# Designing a minibinder for a Eubacteriales phosphoesterase

The target is a phosphoesterase from Eubacteriales.

Target sequence: MSRVYYVSDYHFFHELALKRSRSEYFNDINEMNEEIIKRHNDKVKDDDHVYILGDVIVCEEKDLEEKLNMTVGRLKGHLHLILGNHDYKFRDNPIFLNYFETVEESKLIRDNNKWVQLCHYPILLWYRKNKGAYHVFGHMHDDSYTREFYIIKDEKNIFNACVEINNFEPCNLEELIMNNEIFYKKH

Starting binder: GIEALAASTARKLAAEYGLDADRMEYRLLAQFPLDEDKDSRTVYAFVFHFDDKGIDVVVNVLANNNTDDPDAKTFEVLSAEPADAR

Predicted complex (target, then binder):
Amino acid sequence: MSRVYYVSDYHFFHELALKRSRSEYFNDINEMNEEIIKRHNDKVKDDDHVYILGDVIVCEEKDLEEKLNMTVGRLKGHLHLILGNHDYKFRDNPIFLNYFETVEESKLIRDNNKWVQLCHYPILLWYRKNKGAYHVFGHMHDDSYTREFYIIKDEKNIFNACVEINNFEPCNLEELIMNNEIFYKKH
Amino acid sequence: GIEALAASTARKLAAEYGLDADRMEYRLLAQFPLDEDKDSRTVYAFVFHFDDKGIDVVVNVLANNNTDDPDAKTFEVLSAEPADAR
Repeated sequence: MSRVYYVSDYHFFHELALKRSRSEYFNDINEMNEEIIKRHNDKVKDDDHVYILGDVIVCEEKDLEEKLNMTVGRLKGHLHLILGNHDYKFRDNPIFLNYFETVEESKLIRDNNKWVQLCHYPILLWYRKNKGAYHVFGHMHDDSYTREFYIIKDEKNIFNACVEINNFEPCNLEELIMNNEIFYKKH
Repeated sequence: GIEALAASTARKLAAEYGLDADRMEYRLLAQFPLDEDKDSRTVYAFVFHFDDKGIDVVVNVLANNNTDDPDAKTFEVLSAEPADAR
């Protein structure tokens, strides 16, 4: 049976993301891109489904096709994009759209009898929140000790899928829950 | 309506952060019932982008449509939070 994975904020080619939150892990953009692709493909099989919670690549439109071929085009699995702030400018670009099975602002899915609300941004109310549904988001990277961090830390059933706190790889729900527990326990 | 309330809330928060509200763009992220009751309230999640400072504001608005009187419909901001536009 195919598996479902969650990941967010690959930020392929993004120098600022490397400098801001990834410099202890990677020395340059090429190393970052290649290691992320490797870790994705080590876990994901061709028939698996990966929900990318946004900000998959950061580049100029003139470079988009080439840079997509070098990165996203090498990723295994059925790729489902939830639009982040860096993706939104490409939302109507047919070259960009062709790399993903779906592209949406948000999505509600079922994962092993759990409702999971997908959105790039953390939203503090989501479908069936009071009945135990999950919300998976990106955007925040490994930000800690911000106002937003403390608000999210106090919430239940909400999980950050950003690569910085998830070993730079796609994660199933159990792994997301565990990684988020570890992250918030340290901070 | 809903968009006007969300926009006014985002502009108020933007002023607190020194943002230029005239350069505000927005989109609807999600819309879903707060409860499963058919006459229940609906949550709208908006993101407002402020180009000049790289800050986004996510606003959740509750629309209470459980009335036959169109003038009695109400809208309530449930949350408004800044988010770094990384």

All structures here are computed, and each edit's effect is judged from the predicted interface rather than measured.

## 1. R27Y and A83S

What happens with R27Y in the binder's first strand and A83S in its tail?

Prediction: The variant ranks far lower than the starting design and cannot be placed reliably. Tyrosine cannot reproduce arginine's salt bridge to target E105, a plausible cost, though A83S may contribute.

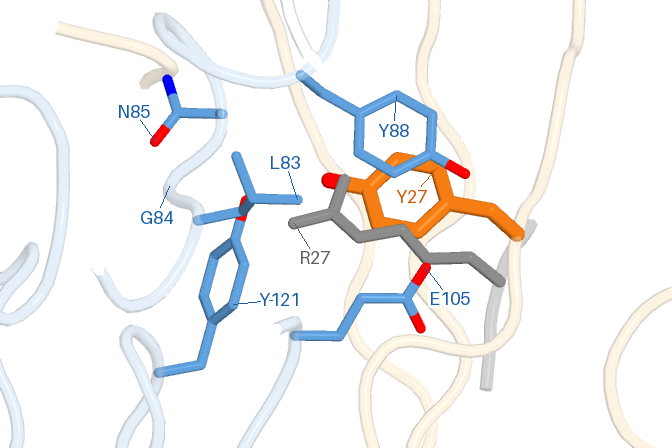
R27Y near target Y88, E105 and Y121, with the old side chain gray, the new one orange and target residues blue. Each close-up shows one of several predicted models, with close polar atoms joined by dashes; the text follows the consensus of the predictions, so the two can differ.

## 2. E36L

How does E36L, in a binder loop, compare with the start?

Prediction: It ranks far lower, and its position on the target becomes uncertain. The glutamate formed a salt bridge with target R128. Leucine has no charge to offer, suggesting that this basic patch needs an acidic partner.

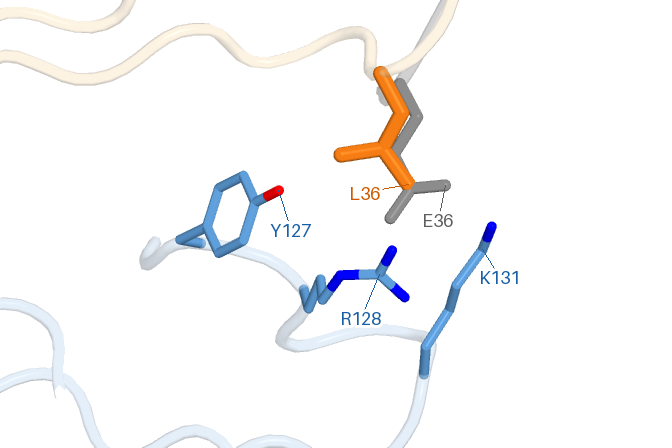
E36L beside target Y127, R128 and K131.

## 3. N60W

What does N60W do in the binder's third strand?

Prediction: This variant ranks far lower, with no dependable binding arrangement. Asparagine only grazed target I123, L124 and L125, and tryptophan may be too bulky for that space.

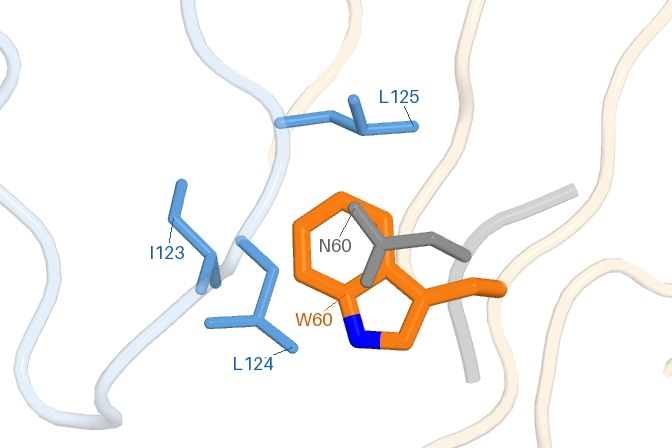
N60W beside target I123, L124 and L125.

## 4. F32A

How does the first-strand edit F32A fare?

Prediction: It ranks lower. Phenylalanine lay against target L125, W126 and Y127, whereas alanine no longer reaches Y127. The binder moves, and its L29 leaves target C119 and Y121. New contacts elsewhere apparently fail to compensate for the missing ring.

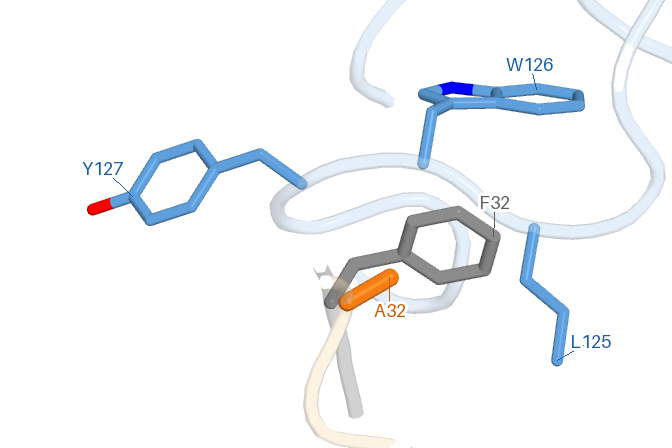
F32A with target L125, W126 and Y127, the old binder laid onto the new pose.

## 5. D35N, V43K and A83M

What follows from D35N in a loop, V43K in the second strand and A83M in the tail?

Prediction: The combination ranks far lower and has no convincing placement. V43K puts a charge where valine met hydrophobic target L125, making it a suspect, but the edits cannot be separated.

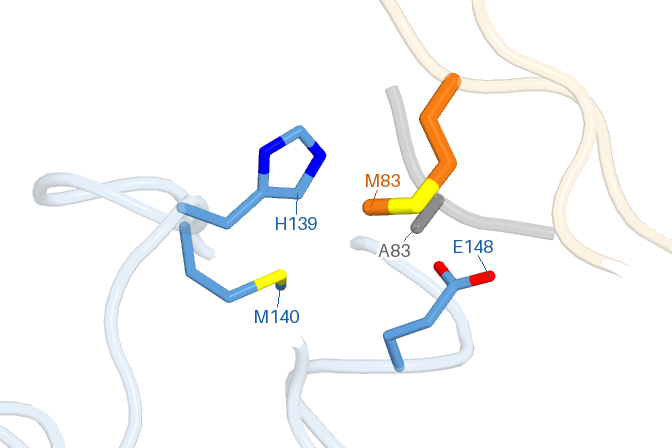
A83M near target H139, M140 and E148.

## 6. L28H and A83F

Where does L28H in the first strand, paired with A83F, leave the design?

Prediction: It ranks about level, so the starting design remains the running best. Phenylalanine settles against target P122, H139, M140 and E148, while histidine just brushes target Y88 and E105. Binder R27 loses its salt bridge and binder L29 its backbone hydrogen bond, perhaps cancelling the gains.

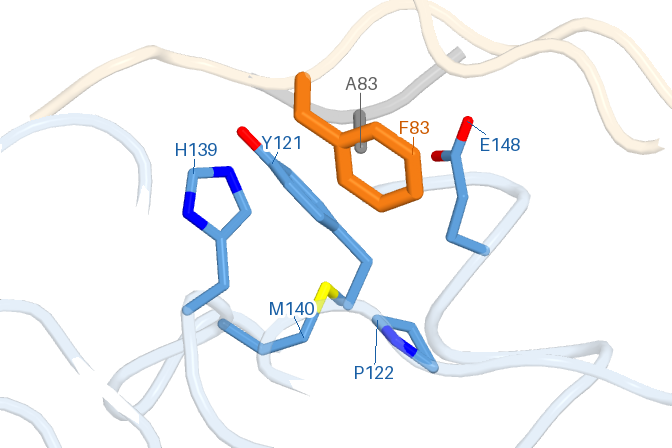
A83F among target P122, H139, M140 and E148.

## 7. E81D

What comes of E81D in the fourth strand?

Prediction: The variant ranks higher and becomes the running best. The shorter acid gives up a salt bridge to target R147 and contact with target I151. The binder repositions, its N60 hydrogen-bonding to the backbone of target L124 and L125, and its L34 to that of target R128. The benefit probably comes from this new fit.

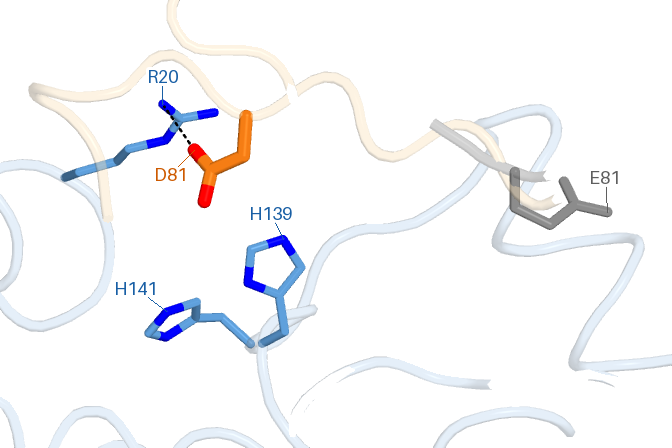
E81D with target R20, H139 and H141, the old binder laid onto the new pose.

## 8. N60Y

With D81 in place, how does N60Y compare?

Prediction: It ranks far lower. Tyrosine touches target I123, L124 and L125 but loses the hydrogen bond to the L125 backbone, and binder L34 loses its bond to target R128. As with tryptophan, an aromatic ring seems to crowd a site suited to an amide.

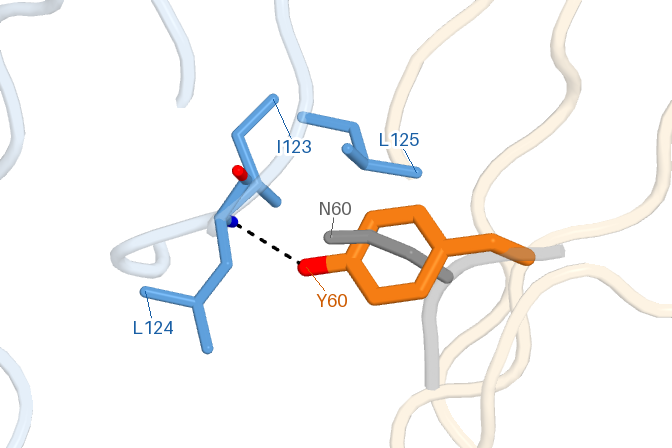
N60Y against target I123, L124 and L125.

## 9. L34K, L78I and R86W

How do L34K in a loop, L78I in the fourth strand and R86W at the C-terminus fare together?

Prediction: They rank lower. Binder positions 34 and 78 lose backbone hydrogen bonds to target R128 and E148, respectively. Tryptophan rests on target H141 but lacks R86's backbone bond to target H86. Any of these losses could matter.

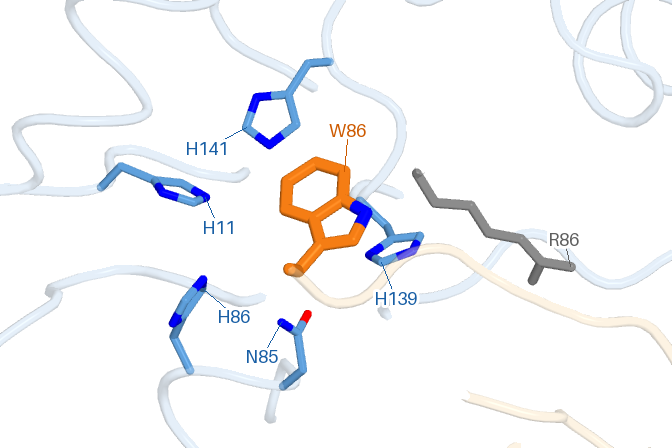
R86W near target H86, H139 and H141, the old binder laid onto the new pose.

## 10. E16L, A45N and V58A

What is the effect of E16L in the helix, with A45N and V58A in the sheet?

Prediction: The design ranks lower. Leucine removes a salt bridge to target R147, asparagine meets target I123, and alanine still touches target Y121 with less hydrophobic surface. The binder also shifts, so no single cause stands out.

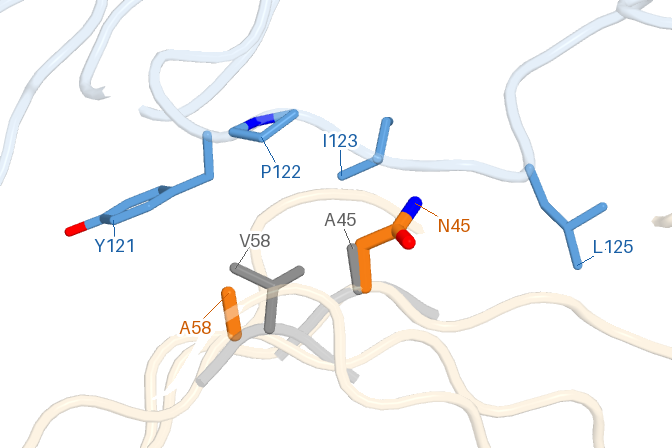
V58A and A45N near target Y121, I123 and L125.

## 11. R27Q

How does R27Q do on its own?

Prediction: It ranks far lower. Glutamine retains contact with target Y88 but loses the salt bridge to target E105. Together with the R27Y variant, this suggests that the position needs arginine's charge and reach.

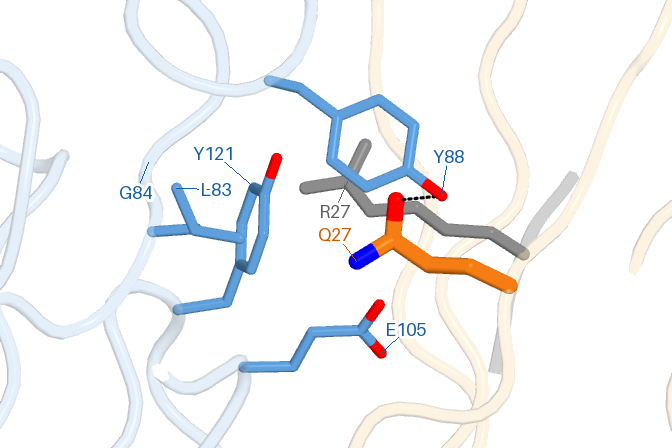
R27Q near target Y88, E105 and Y121.

## 12. L29I and R86N

What happens when L29I in the first strand accompanies R86N?

Prediction: The pair ranks far lower. Isoleucine preserves leucine's contacts with target S106, C119 and Y121, while position 86 trades target H86 and H139 for backbone bonds to H11 and H141. The binder moves, and its N60 loses the bond to target L125. Neither edit can be singled out.

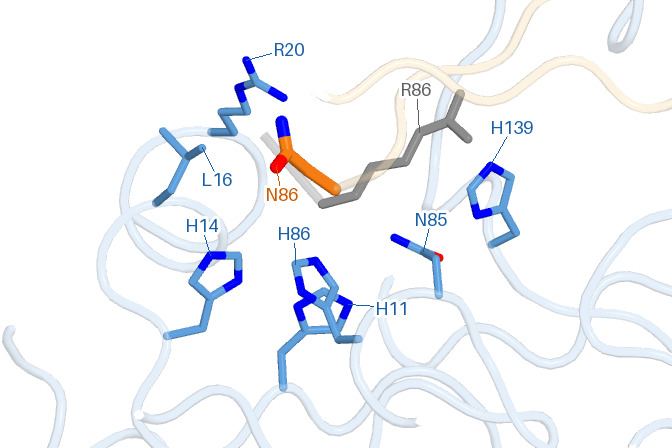
R86N near target H11, H86 and H139.

## 13. L29R and F32L

How does the first strand respond to L29R and F32L?

Prediction: The variant ranks far lower. Arginine abandons target S106, C119 and Y121, and the new leucine moves from target L125, W126 and Y127 toward S106 and C119. The strand appears to slide along the target, and binder R27 loses its salt bridge.

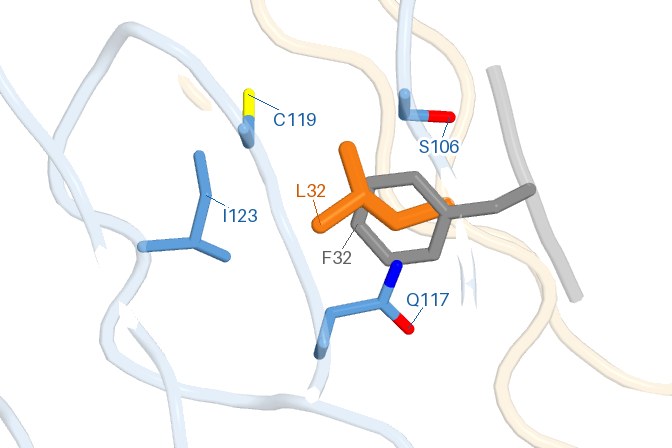
F32L with target S106, Q117, C119 and I123, the old binder laid onto the new pose.

## 14. L28N, P33V and D84N

What results from L28N and P33V in the first strand, plus D84N in the tail?

Prediction: The design ranks far lower, with its placement unresolved. Binder L28 and P33 only skimmed target E105 and Y127, and binder D84 lay against target L16. These modest contacts do not explain the drop.

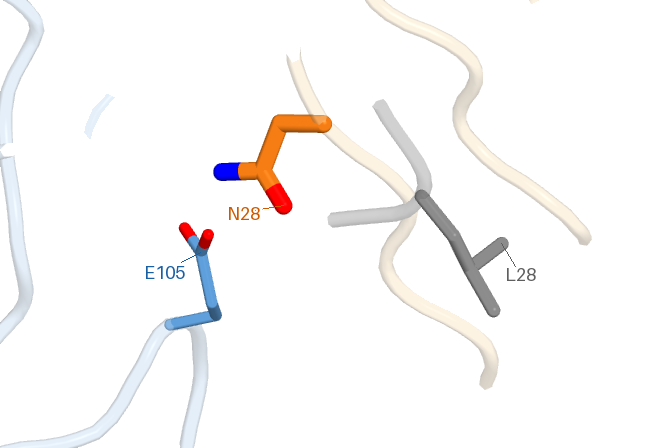
L28N near target E105, the variant laid onto the earlier design's pose.

## 15. L28F and A83G

How does L28F fare alongside A83G?

Prediction: This pairing ranks lower. Phenylalanine nestles among target L83, Y88, E105 and Y121, while glycine loses a faint contact with target H86. The binder shifts, and its R27 leaves Y88 and E105, so the ring may be displacing a more valuable residue.

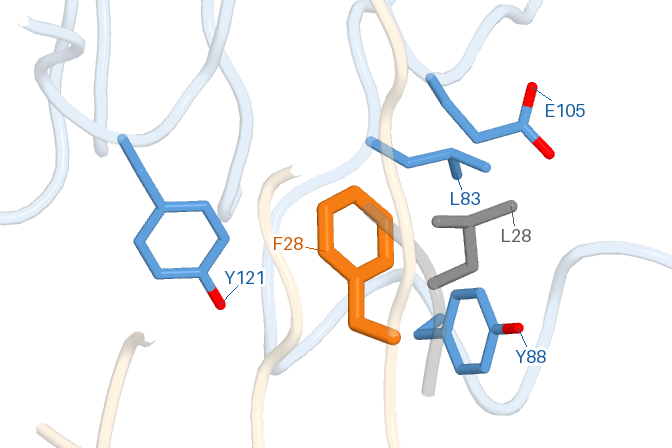
L28F among target L83, Y88, E105 and Y121, the old binder laid onto the new pose.

## 16. A30S

What does A30S do in the first strand?

Prediction: It ranks lower. Serine, like alanine, hardly reaches target S106, but binder F32 loses target I123 and binder L78 its bond to target E148. A hydroxyl may suit this partly hydrophobic spot poorly, though the local contacts reveal little.

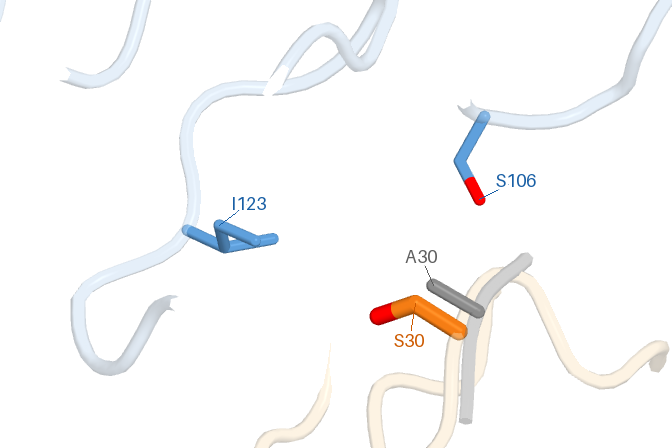
A30S near target S106 and I123.

## 17. A30L and P82D

How does A30L fare with P82D in the fourth strand?

Prediction: The variant ranks higher, and both edits join the running best. Leucine fits against target S106, Q117 and I123, the last two vacated by binder F32. As the binder resettles, its R27 hydrogen-bonds to target L83 and Y121, and its E36 pairs with target K131. Position 82 makes no lasting contact, but an indirect contribution remains possible.

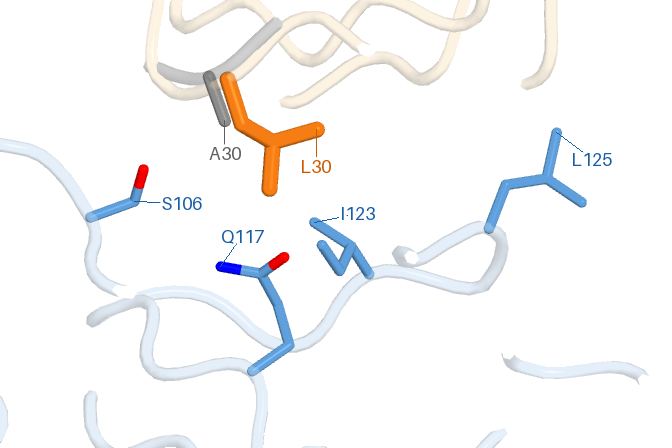
A30L among target S106, Q117, I123 and L125.

## 18. K38D, N60Q and N64D

What follows from K38D in a loop, with N60Q and N64D in the third strand?

Prediction: The trio ranks higher and is carried forward. Glutamine keeps the hydrogen bonds to the backbone of target L124 and L125 and also reaches I123, while binder E36 gains a hydrogen bond to target Y127. Neither new aspartate contacts the target consistently. Glutamine's added reach may help, but it is not tested alone.

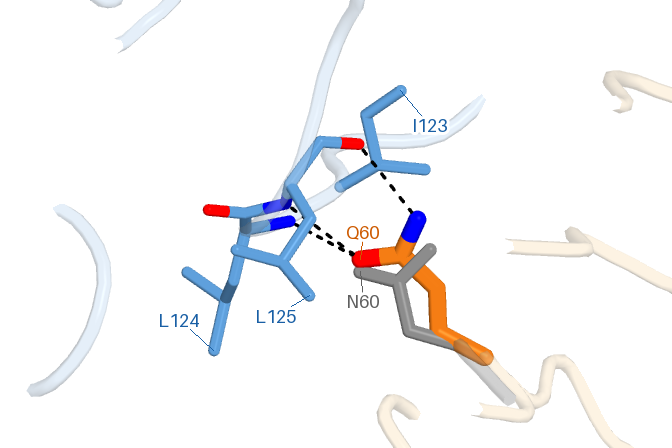
N60Q beside target I123, L124 and L125.

## The overall best design

Variant 18 is the overall best, carrying A30L, K38D, N60Q, N64D, E81D and P82D. It ranks far higher than the start, with a confidently predicted interface.

Final binder: GIEALAASTARKLAAEYGLDADRMEYRLLLQFPLDEDDDSRTVYAFVFHFDDKGIDVVVQVLADNNTDDPDAKTFEVLSADDADAR

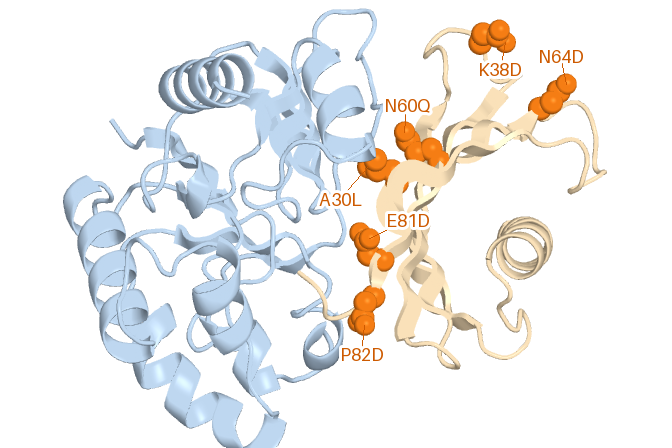
The final complex, with the target pale blue, the binder pale orange and side chains that differ from the start as orange spheres.

## What this target wants from a binder

The predictions favor a hydrophobic sheet face flanked by complementary charges. Binder L29, L30 and F32 cover target C119, Y121, I123 and L125 to Y127, supported by binder V43, V47, V58 and L78. Binder R27 pairs with target E105, and binder E36 with target R128 and K131.

Binder position 60 favors an amide that can hydrogen-bond to the backbone of target L124 and L125. At position 81, aspartate is preferred to glutamate, even at the cost of a salt bridge. Binder R86 lies against target H139 to H141 and pairs with D143, though its importance is never isolated.

The predictions argue against neutralizing binder positions 27 or 36, aromatic rings at 60, alanine at 32 and serine at 30. Rings at 28 or 83 add local contacts, but neither of those variants ranks higher, and both lose the salt bridge from binder R27.